Engineer: The target is the BolA protein from Saprolegniaceae: MMLRRSGRVATLAAVRSFATTAEESMRASLLKALDATHVQVDDISGGCGSMYKIEVVSPAFEGKSRVAQHRLVNEVIKEEIGGMHGLTVKTWTPAQYKPAA

The starting minibinder is: GLSIRERLERIFRRYLFRFLIERRGLSEEEAERAYEAVLEGRFPPEYNFFENPEELLEEIEEEAESPEEKDELVREYEEFMEEIMEKFMRRLRQ

Predicted starting complex, target first:
Amino acid sequence: MMLRRSGRVATLAAVRSFATTAEESMRASLLKALDATHVQVDDISGGCGSMYKIEVVSPAFEGKSRVAQHRLVNEVIKEEIGGMHGLTVKTWTPAQYKPAA
Amino acid sequence: GLSIRERLERIFRRYLFRFLIERRGLSEEEAERAYEAVLEGRFPPEYNFFENPEELLEEIEEEAESPEEKDELVREYEEFMEEIMEKFMRRLRQ
């Protein structure tokens, strides 16, 4: 059973995202460890913490194979991976990254 | 010839069969059914996709014939996993 935060999180002060603590923690870790310019971590399992989509843009990926880039990400979040049932990771260098309009 | 997706699927199948048989004790026949279920977005209880994500990356490195192919295989794996997870999530919503 997914534990849901109150449906009234929309007090006027609480317009912020309902990202899970794990999403925020992984995002912060990836930003810091990889000197990333963009990180997005989404719990796509409806807040259950079991399915994640992770996107990372980092200069630390420059000159590395895509396998090596994935390994850098996996190492940062290796403690969290053990609790996941599904994960997709996408990596870019800043020069490769072209955000959607 | 063998497309990059077909190459990736062979690597993934080999890894998954080894995992299911060696770590979950499935017979070869049971592993085949579990693999087919995974491709359809049904995750049998014997399988945890990312117990050791480095192991699949190692398989890709061993199978790839060039650095360029290695990158192509990982990119294909990204798309393959997105497809499987979308199928899984659709089943949960039903």

Analyst: Every structure and outcome here is computed, with effects judged by a predicted interface score and nothing measured in a lab.

Engineer: What happens with I60Y and E78M in the binder?

Analyst: The calculation strongly disfavors this mutant. I60 has no steady target contact, but E78, on helix 4, forms a salt bridge with target R66 and a hydrogen bond with target H70. Methionine cannot replace those, which may be why no reliable complex emerges.

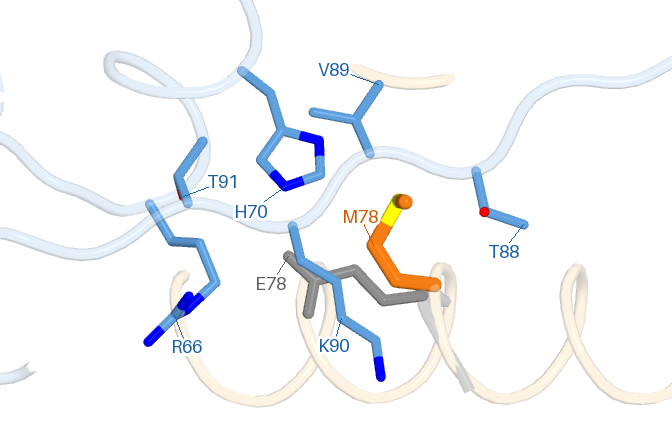
E78M overlaid on the earlier pose near target R66, H70 and K90, with the old side chain gray, the new orange and target residues blue. Each close-up shows one of several predicted models, with close polar atoms joined by dashes; the description keeps to bonds found in a majority of the models.

Engineer: What about E61I with E79M?

Analyst: Far inferior by the score. The swaps remove salt bridges to target R71 and K90, respectively, and the binder's placement becomes uncertain. These basic target residues seem to suit acidic partners.

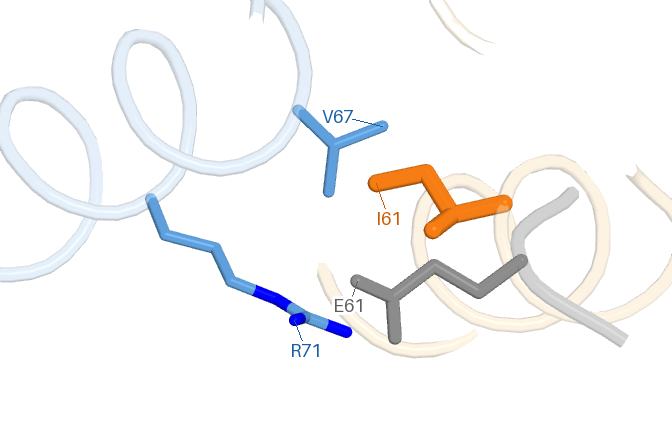
E61I overlaid on the earlier pose, beside target V67 and R71.

Engineer: And F43H, L57A, V74E and M85Q together?

Analyst: Heavily disfavored, with no dependable pose. Binder F43 and M85 originally rest against target M51, and binder L57 and V74 against target V67 and H70. Making them smaller or more polar probably undermines both patches.

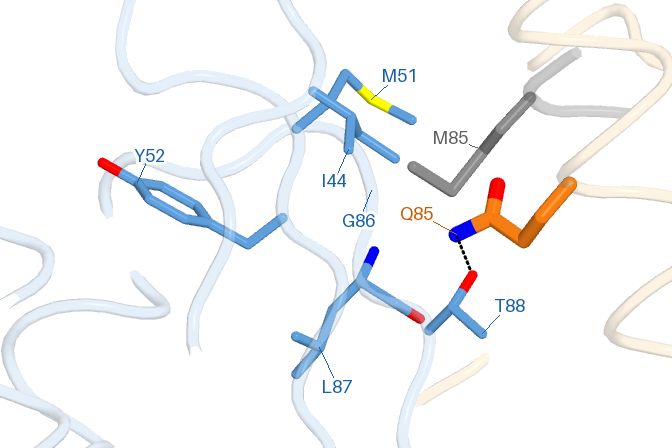
M85Q with target I44, M51 and L87.

Engineer: How do F88Y and M89E fare?

Analyst: The score rates them far inferior. On helix 4, F88 touches target M51 and M89 touches target I44. Both swaps add polarity there, but without a trustworthy pose the cause stays unclear.

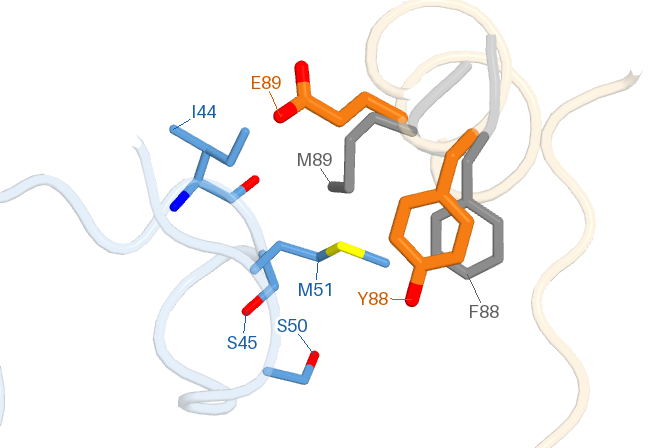
F88Y and M89E overlaid on the earlier pose, near target I44 and M51.

Engineer: What do F49L and D71V do?

Analyst: They are strongly disfavored, and docking is unresolved. Binder F49 only grazes target H85, whereas binder D71 hydrogen-bonds to the backbone of target R66. Valine's side chain cannot make that bond, a plausible cost.

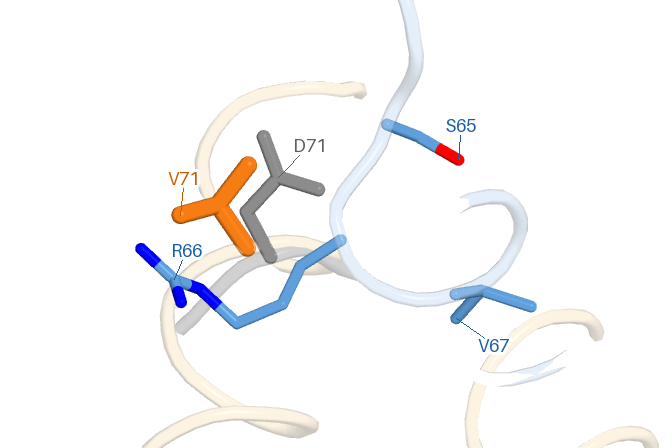
D71V overlaid on the earlier pose, by target S65, R66 and V67.

Engineer: Suppose the swaps are L57A and V74I?

Analyst: That mutant is far inferior by the score and has no reliable placement. Both original side chains fit against target V67 and H70. Alanine may leave a gap and isoleucine may crowd the site, so shape could matter alongside hydrophobicity.

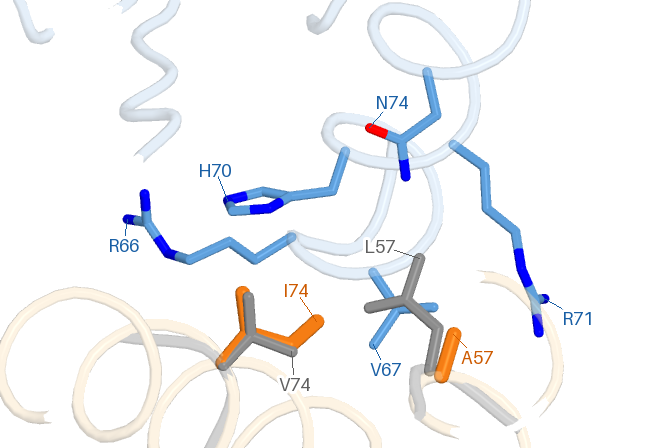
L57A and V74I overlaid on the earlier pose, around target V67, H70 and R71.

Engineer: How about F43H, E58W, D71K and R75Q?

Analyst: The calculation disfavors them, so the starting design remains the current lead. R75Q removes a positive charge near target R66, but D71K introduces one in place of the aspartate that bonds to its backbone. That may hurt, though the new pose is uncertain.

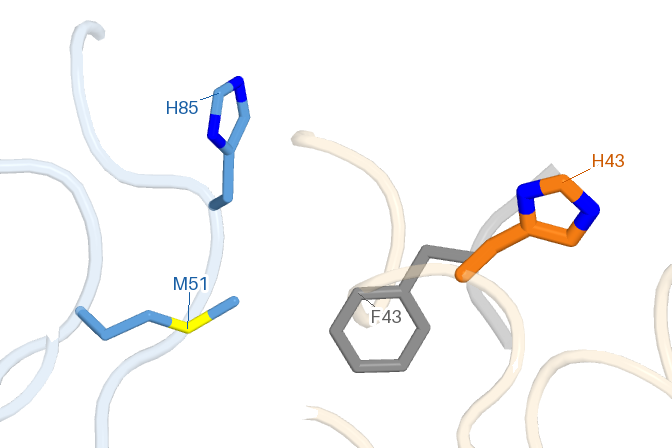
F43H overlaid on the earlier pose, near target M51 and H85.

Engineer: What comes of F88Y with L92Q?

Analyst: This pair is strongly favored and becomes the current lead. Binder Y88 keeps target M51 and also reaches target I44, while position 92 has no steady contact before or after. Broader packing may explain the gain, despite binder E82 losing its salt bridge to target K53, but neither swap is tested alone.

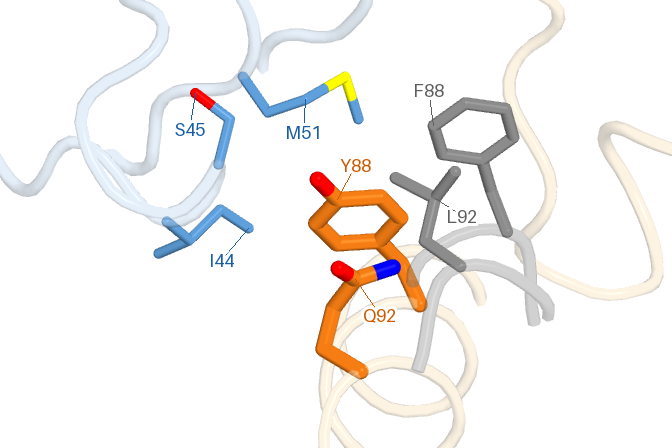
F88Y and L92Q with target I44, S45 and M51.

Engineer: From there, what about P45Y, F50L, E54P and E78M?

Analyst: Far inferior by the score, with no credible pose. The two glutamates' salt bridges to target R71 and R66 are removed, and proline may distort helix 3. The loop swaps could also disturb contacts around target H85.

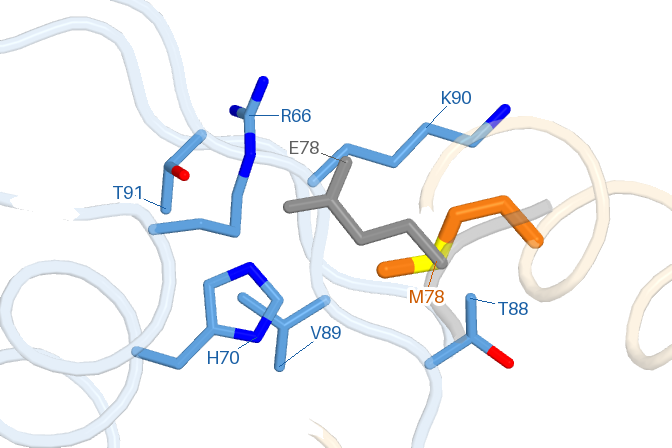
E78M with target R66, H70 and K90.

Engineer: And P53G, E61H, D71T and M81Q?

Analyst: The calculation heavily disfavors them and cannot place the binder with confidence. Acidic partners for target R71 and R66 disappear, as does the proline ring lying against target N74 and I81. Any of these losses could contribute.

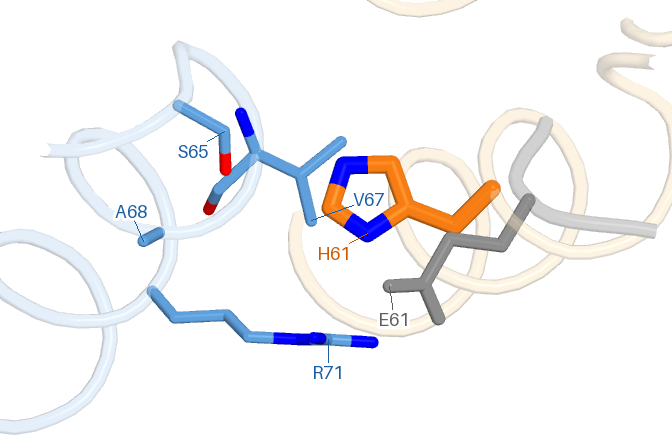
E61H overlaid on the earlier pose, near target V67 and R71.

Engineer: How does P45K with M89E compare?

Analyst: It is far inferior by the score. In the current lead, P45 makes a backbone hydrogen bond to target H85, and M89 meets target I44. The mutant's pose is too uncertain to show why it falls behind.

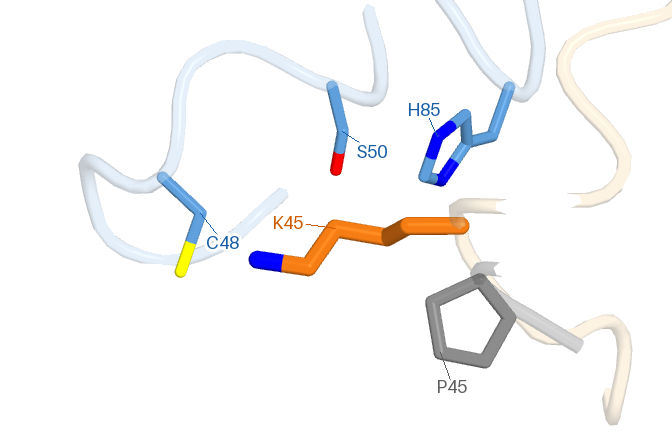
P45K overlaid on the earlier pose, by target C48, S50 and H85.

Engineer: What about F43W, P53Q, K70L and M89E?

Analyst: The calculation favors them, and all four carry forward. Binder W43 adds a hydrogen bond to the backbone of target H85, and E89 gains a salt bridge to target K53 while still touching target I44. Binder L70 keeps the contact with target V67, though Q53 only brushes the target. The new bonds may outweigh some lost packing. Since M89E also appears in two disfavored mutants, its value may depend on the accompanying swaps.

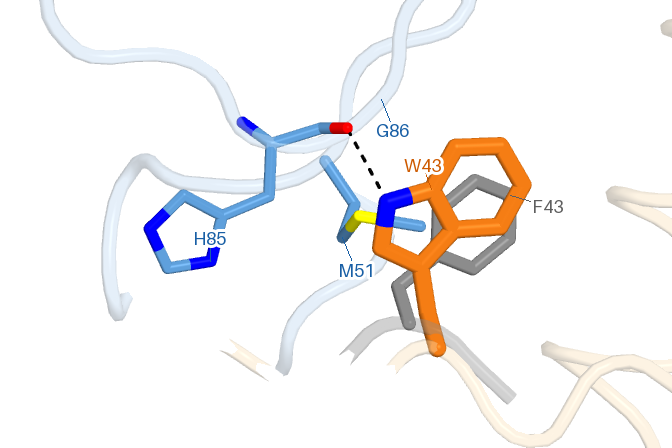
F43W with target M51, H85 and G86.

Engineer: What follows from P45L, Q53F, D71N and E89K?

Analyst: A far inferior mutant by the score. Binder L45 and F53 gain packing, and N71 keeps the bond to target R66's backbone. However, K89 replaces the acidic partner of target K53 with a like charge, a possible cause even though binder E82 regains that salt bridge.

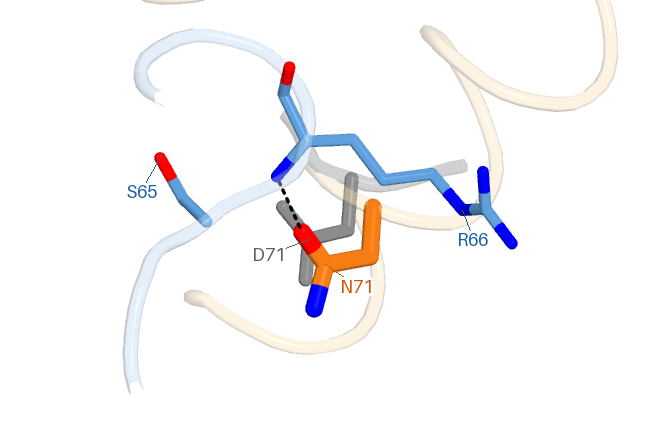
D71N with target S65 and R66.

Engineer: And E58N, E61K, E78H and M81S?

Analyst: Strongly disfavored, leaving no dependable complex. The binder gives up glutamates that pair with target R71 and R66, plus a methionine that rests on target T88. Lysine near target R71 probably adds repulsion.

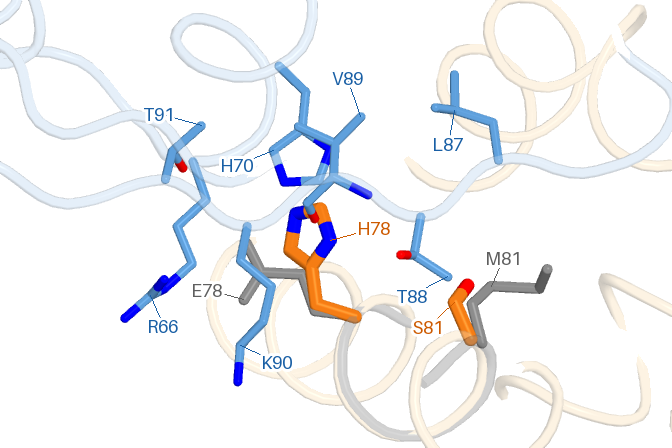
E78H and M81S overlaid on the earlier pose, near target R66, H70 and T88.

Engineer: How do P45K and F50A do together?

Analyst: They are superior by the score and join the current lead. Binder K45, like the proline, only skims target H85. However, binder P44, F49 and A50 now hydrogen-bond to H85 through their backbones, while W43 loses its bond. The small alanine plausibly lets this loop settle against the target.

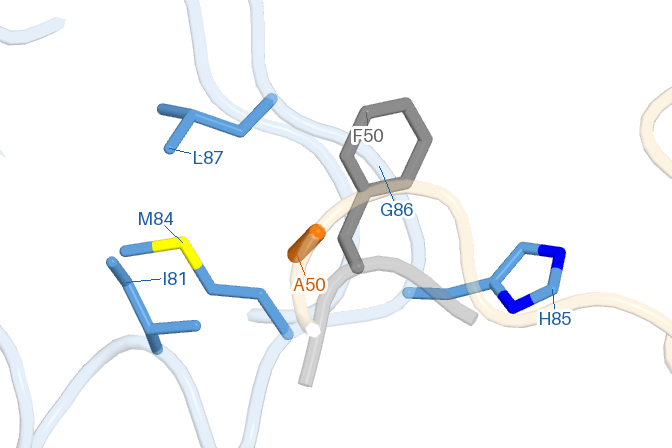
F50A with target M84, H85 and G86.

Engineer: What is the effect of E54I and E82D?

Analyst: The calculation strongly disfavors them. Salt bridges to target R71 and K90 vanish, neither new residue holds a steady contact, and the binder sits differently. Isoleucine lacks the charge, and aspartate may lack the reach.

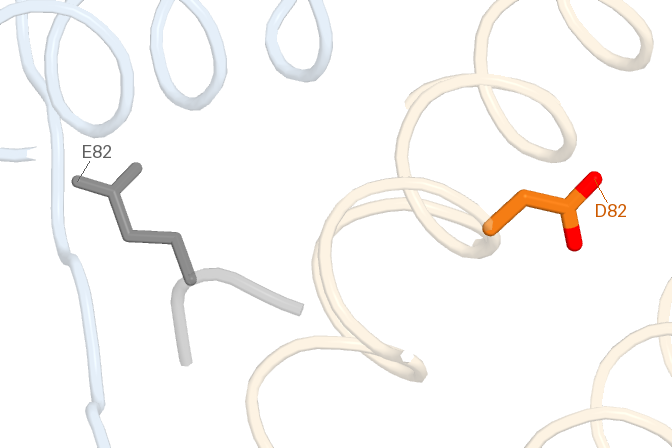
E82D with the old binder overlaid on the new pose and no target residue close enough to draw.

Engineer: What about A34V and Q92L?

Analyst: This mutant is favored and takes over as the current lead. Position 34, on helix 2, has no steady target contact either way, and the restored L92 just grazes target I44. The contacts do not explain the gain.

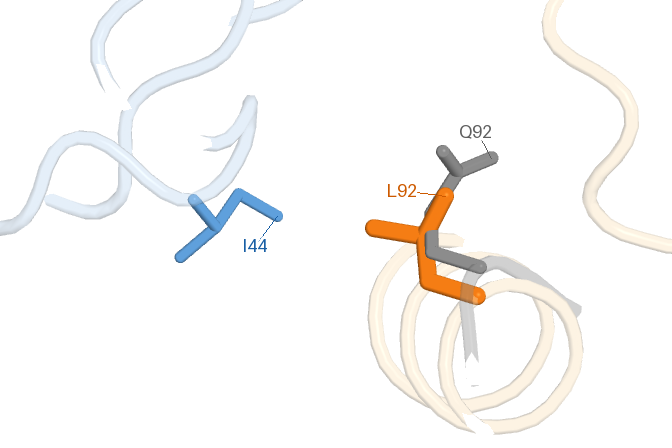
Q92L with target I44.

Engineer: And N48F with A50S?

Analyst: Inferior by the score. Binder F48 loses asparagine's hydrogen bond to the backbone of target M84. Binder S50 supplies one, but the backbone bonds from W43 and P44 to target H85 disappear, suggesting a less suitable loop arrangement despite some new contacts.

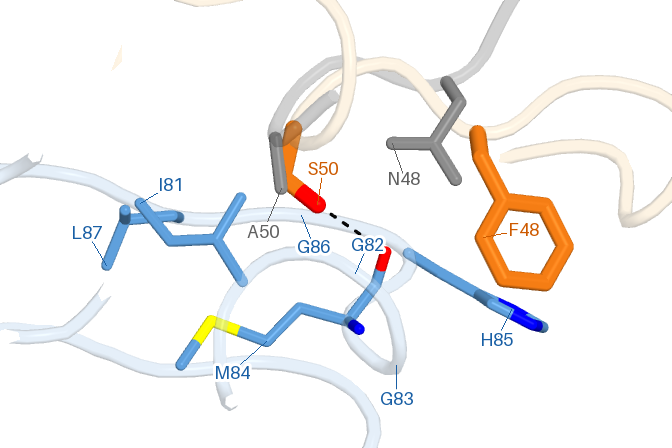
A50S and N48F with target M84, H85 and G86.

Engineer: How do W43F and A50F fare?

Analyst: The calculation disfavors restoring these phenylalanines. Both lie against target H85, but backbone hydrogen bonds to it from binder positions 43, 44, 49 and 50 are lost. Aromatic packing apparently does not compensate.

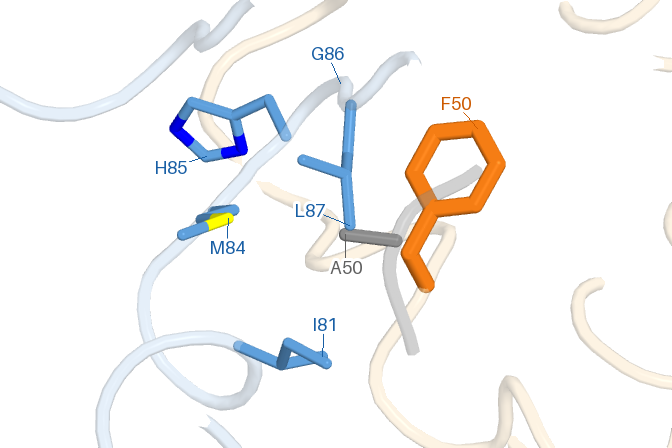
A50F with target M84, H85 and G86.

Engineer: Which design is best overall?

Analyst: The one carrying A34V, F43W, P45K, F50A, P53Q, K70L, F88Y and M89E. It is far superior to the start by the score, with a confidently predicted interface.

Its sequence is: GLSIRERLERIFRRYLFRFLIERRGLSEEEAERVYEAVLEGRWPKEYNFAENQEELLEEIEEEAESPEELDELVREYEEFMEEIMEKYERRLRQ

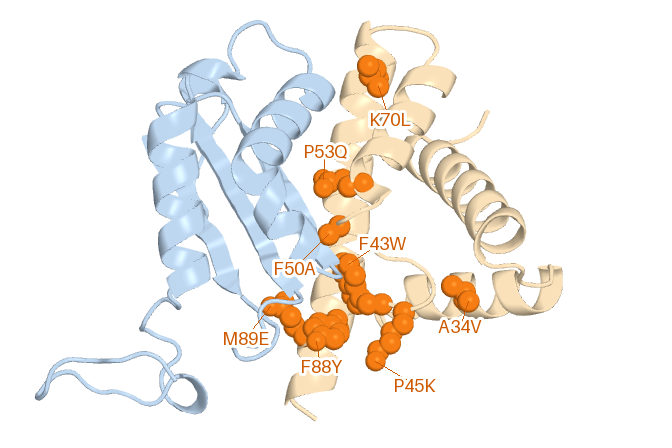
The whole final complex, with the target pale blue, the binder pale orange and side chains that differ from the start as orange spheres.

Engineer: What does this target want from a binder?

Analyst: The predictions favor glutamates facing its basic residues: binder E54 and E61 at target R71, E78 at target R66 and H70, E79 and E82 at target K90, and, in a suitable context, E89 at target K53. Binder D71 adds a hydrogen bond to target R66's backbone.

They also favor fitted hydrophobic side chains, with binder L57, L70 and V74 around target V67, and binder M85 and Y88 over target I44 and M51. In the binder's loop, they prefer tryptophan at 43, asparagine at 48 and a small alanine at 50, with backbone hydrogen bonds to target H85.

The calculation argues against removing, shortening or reversing those acids, disturbing the packing around target V67, and trading loop hydrogen bonds for bulk. Because the swaps all come in groups, each single-position preference remains an inference.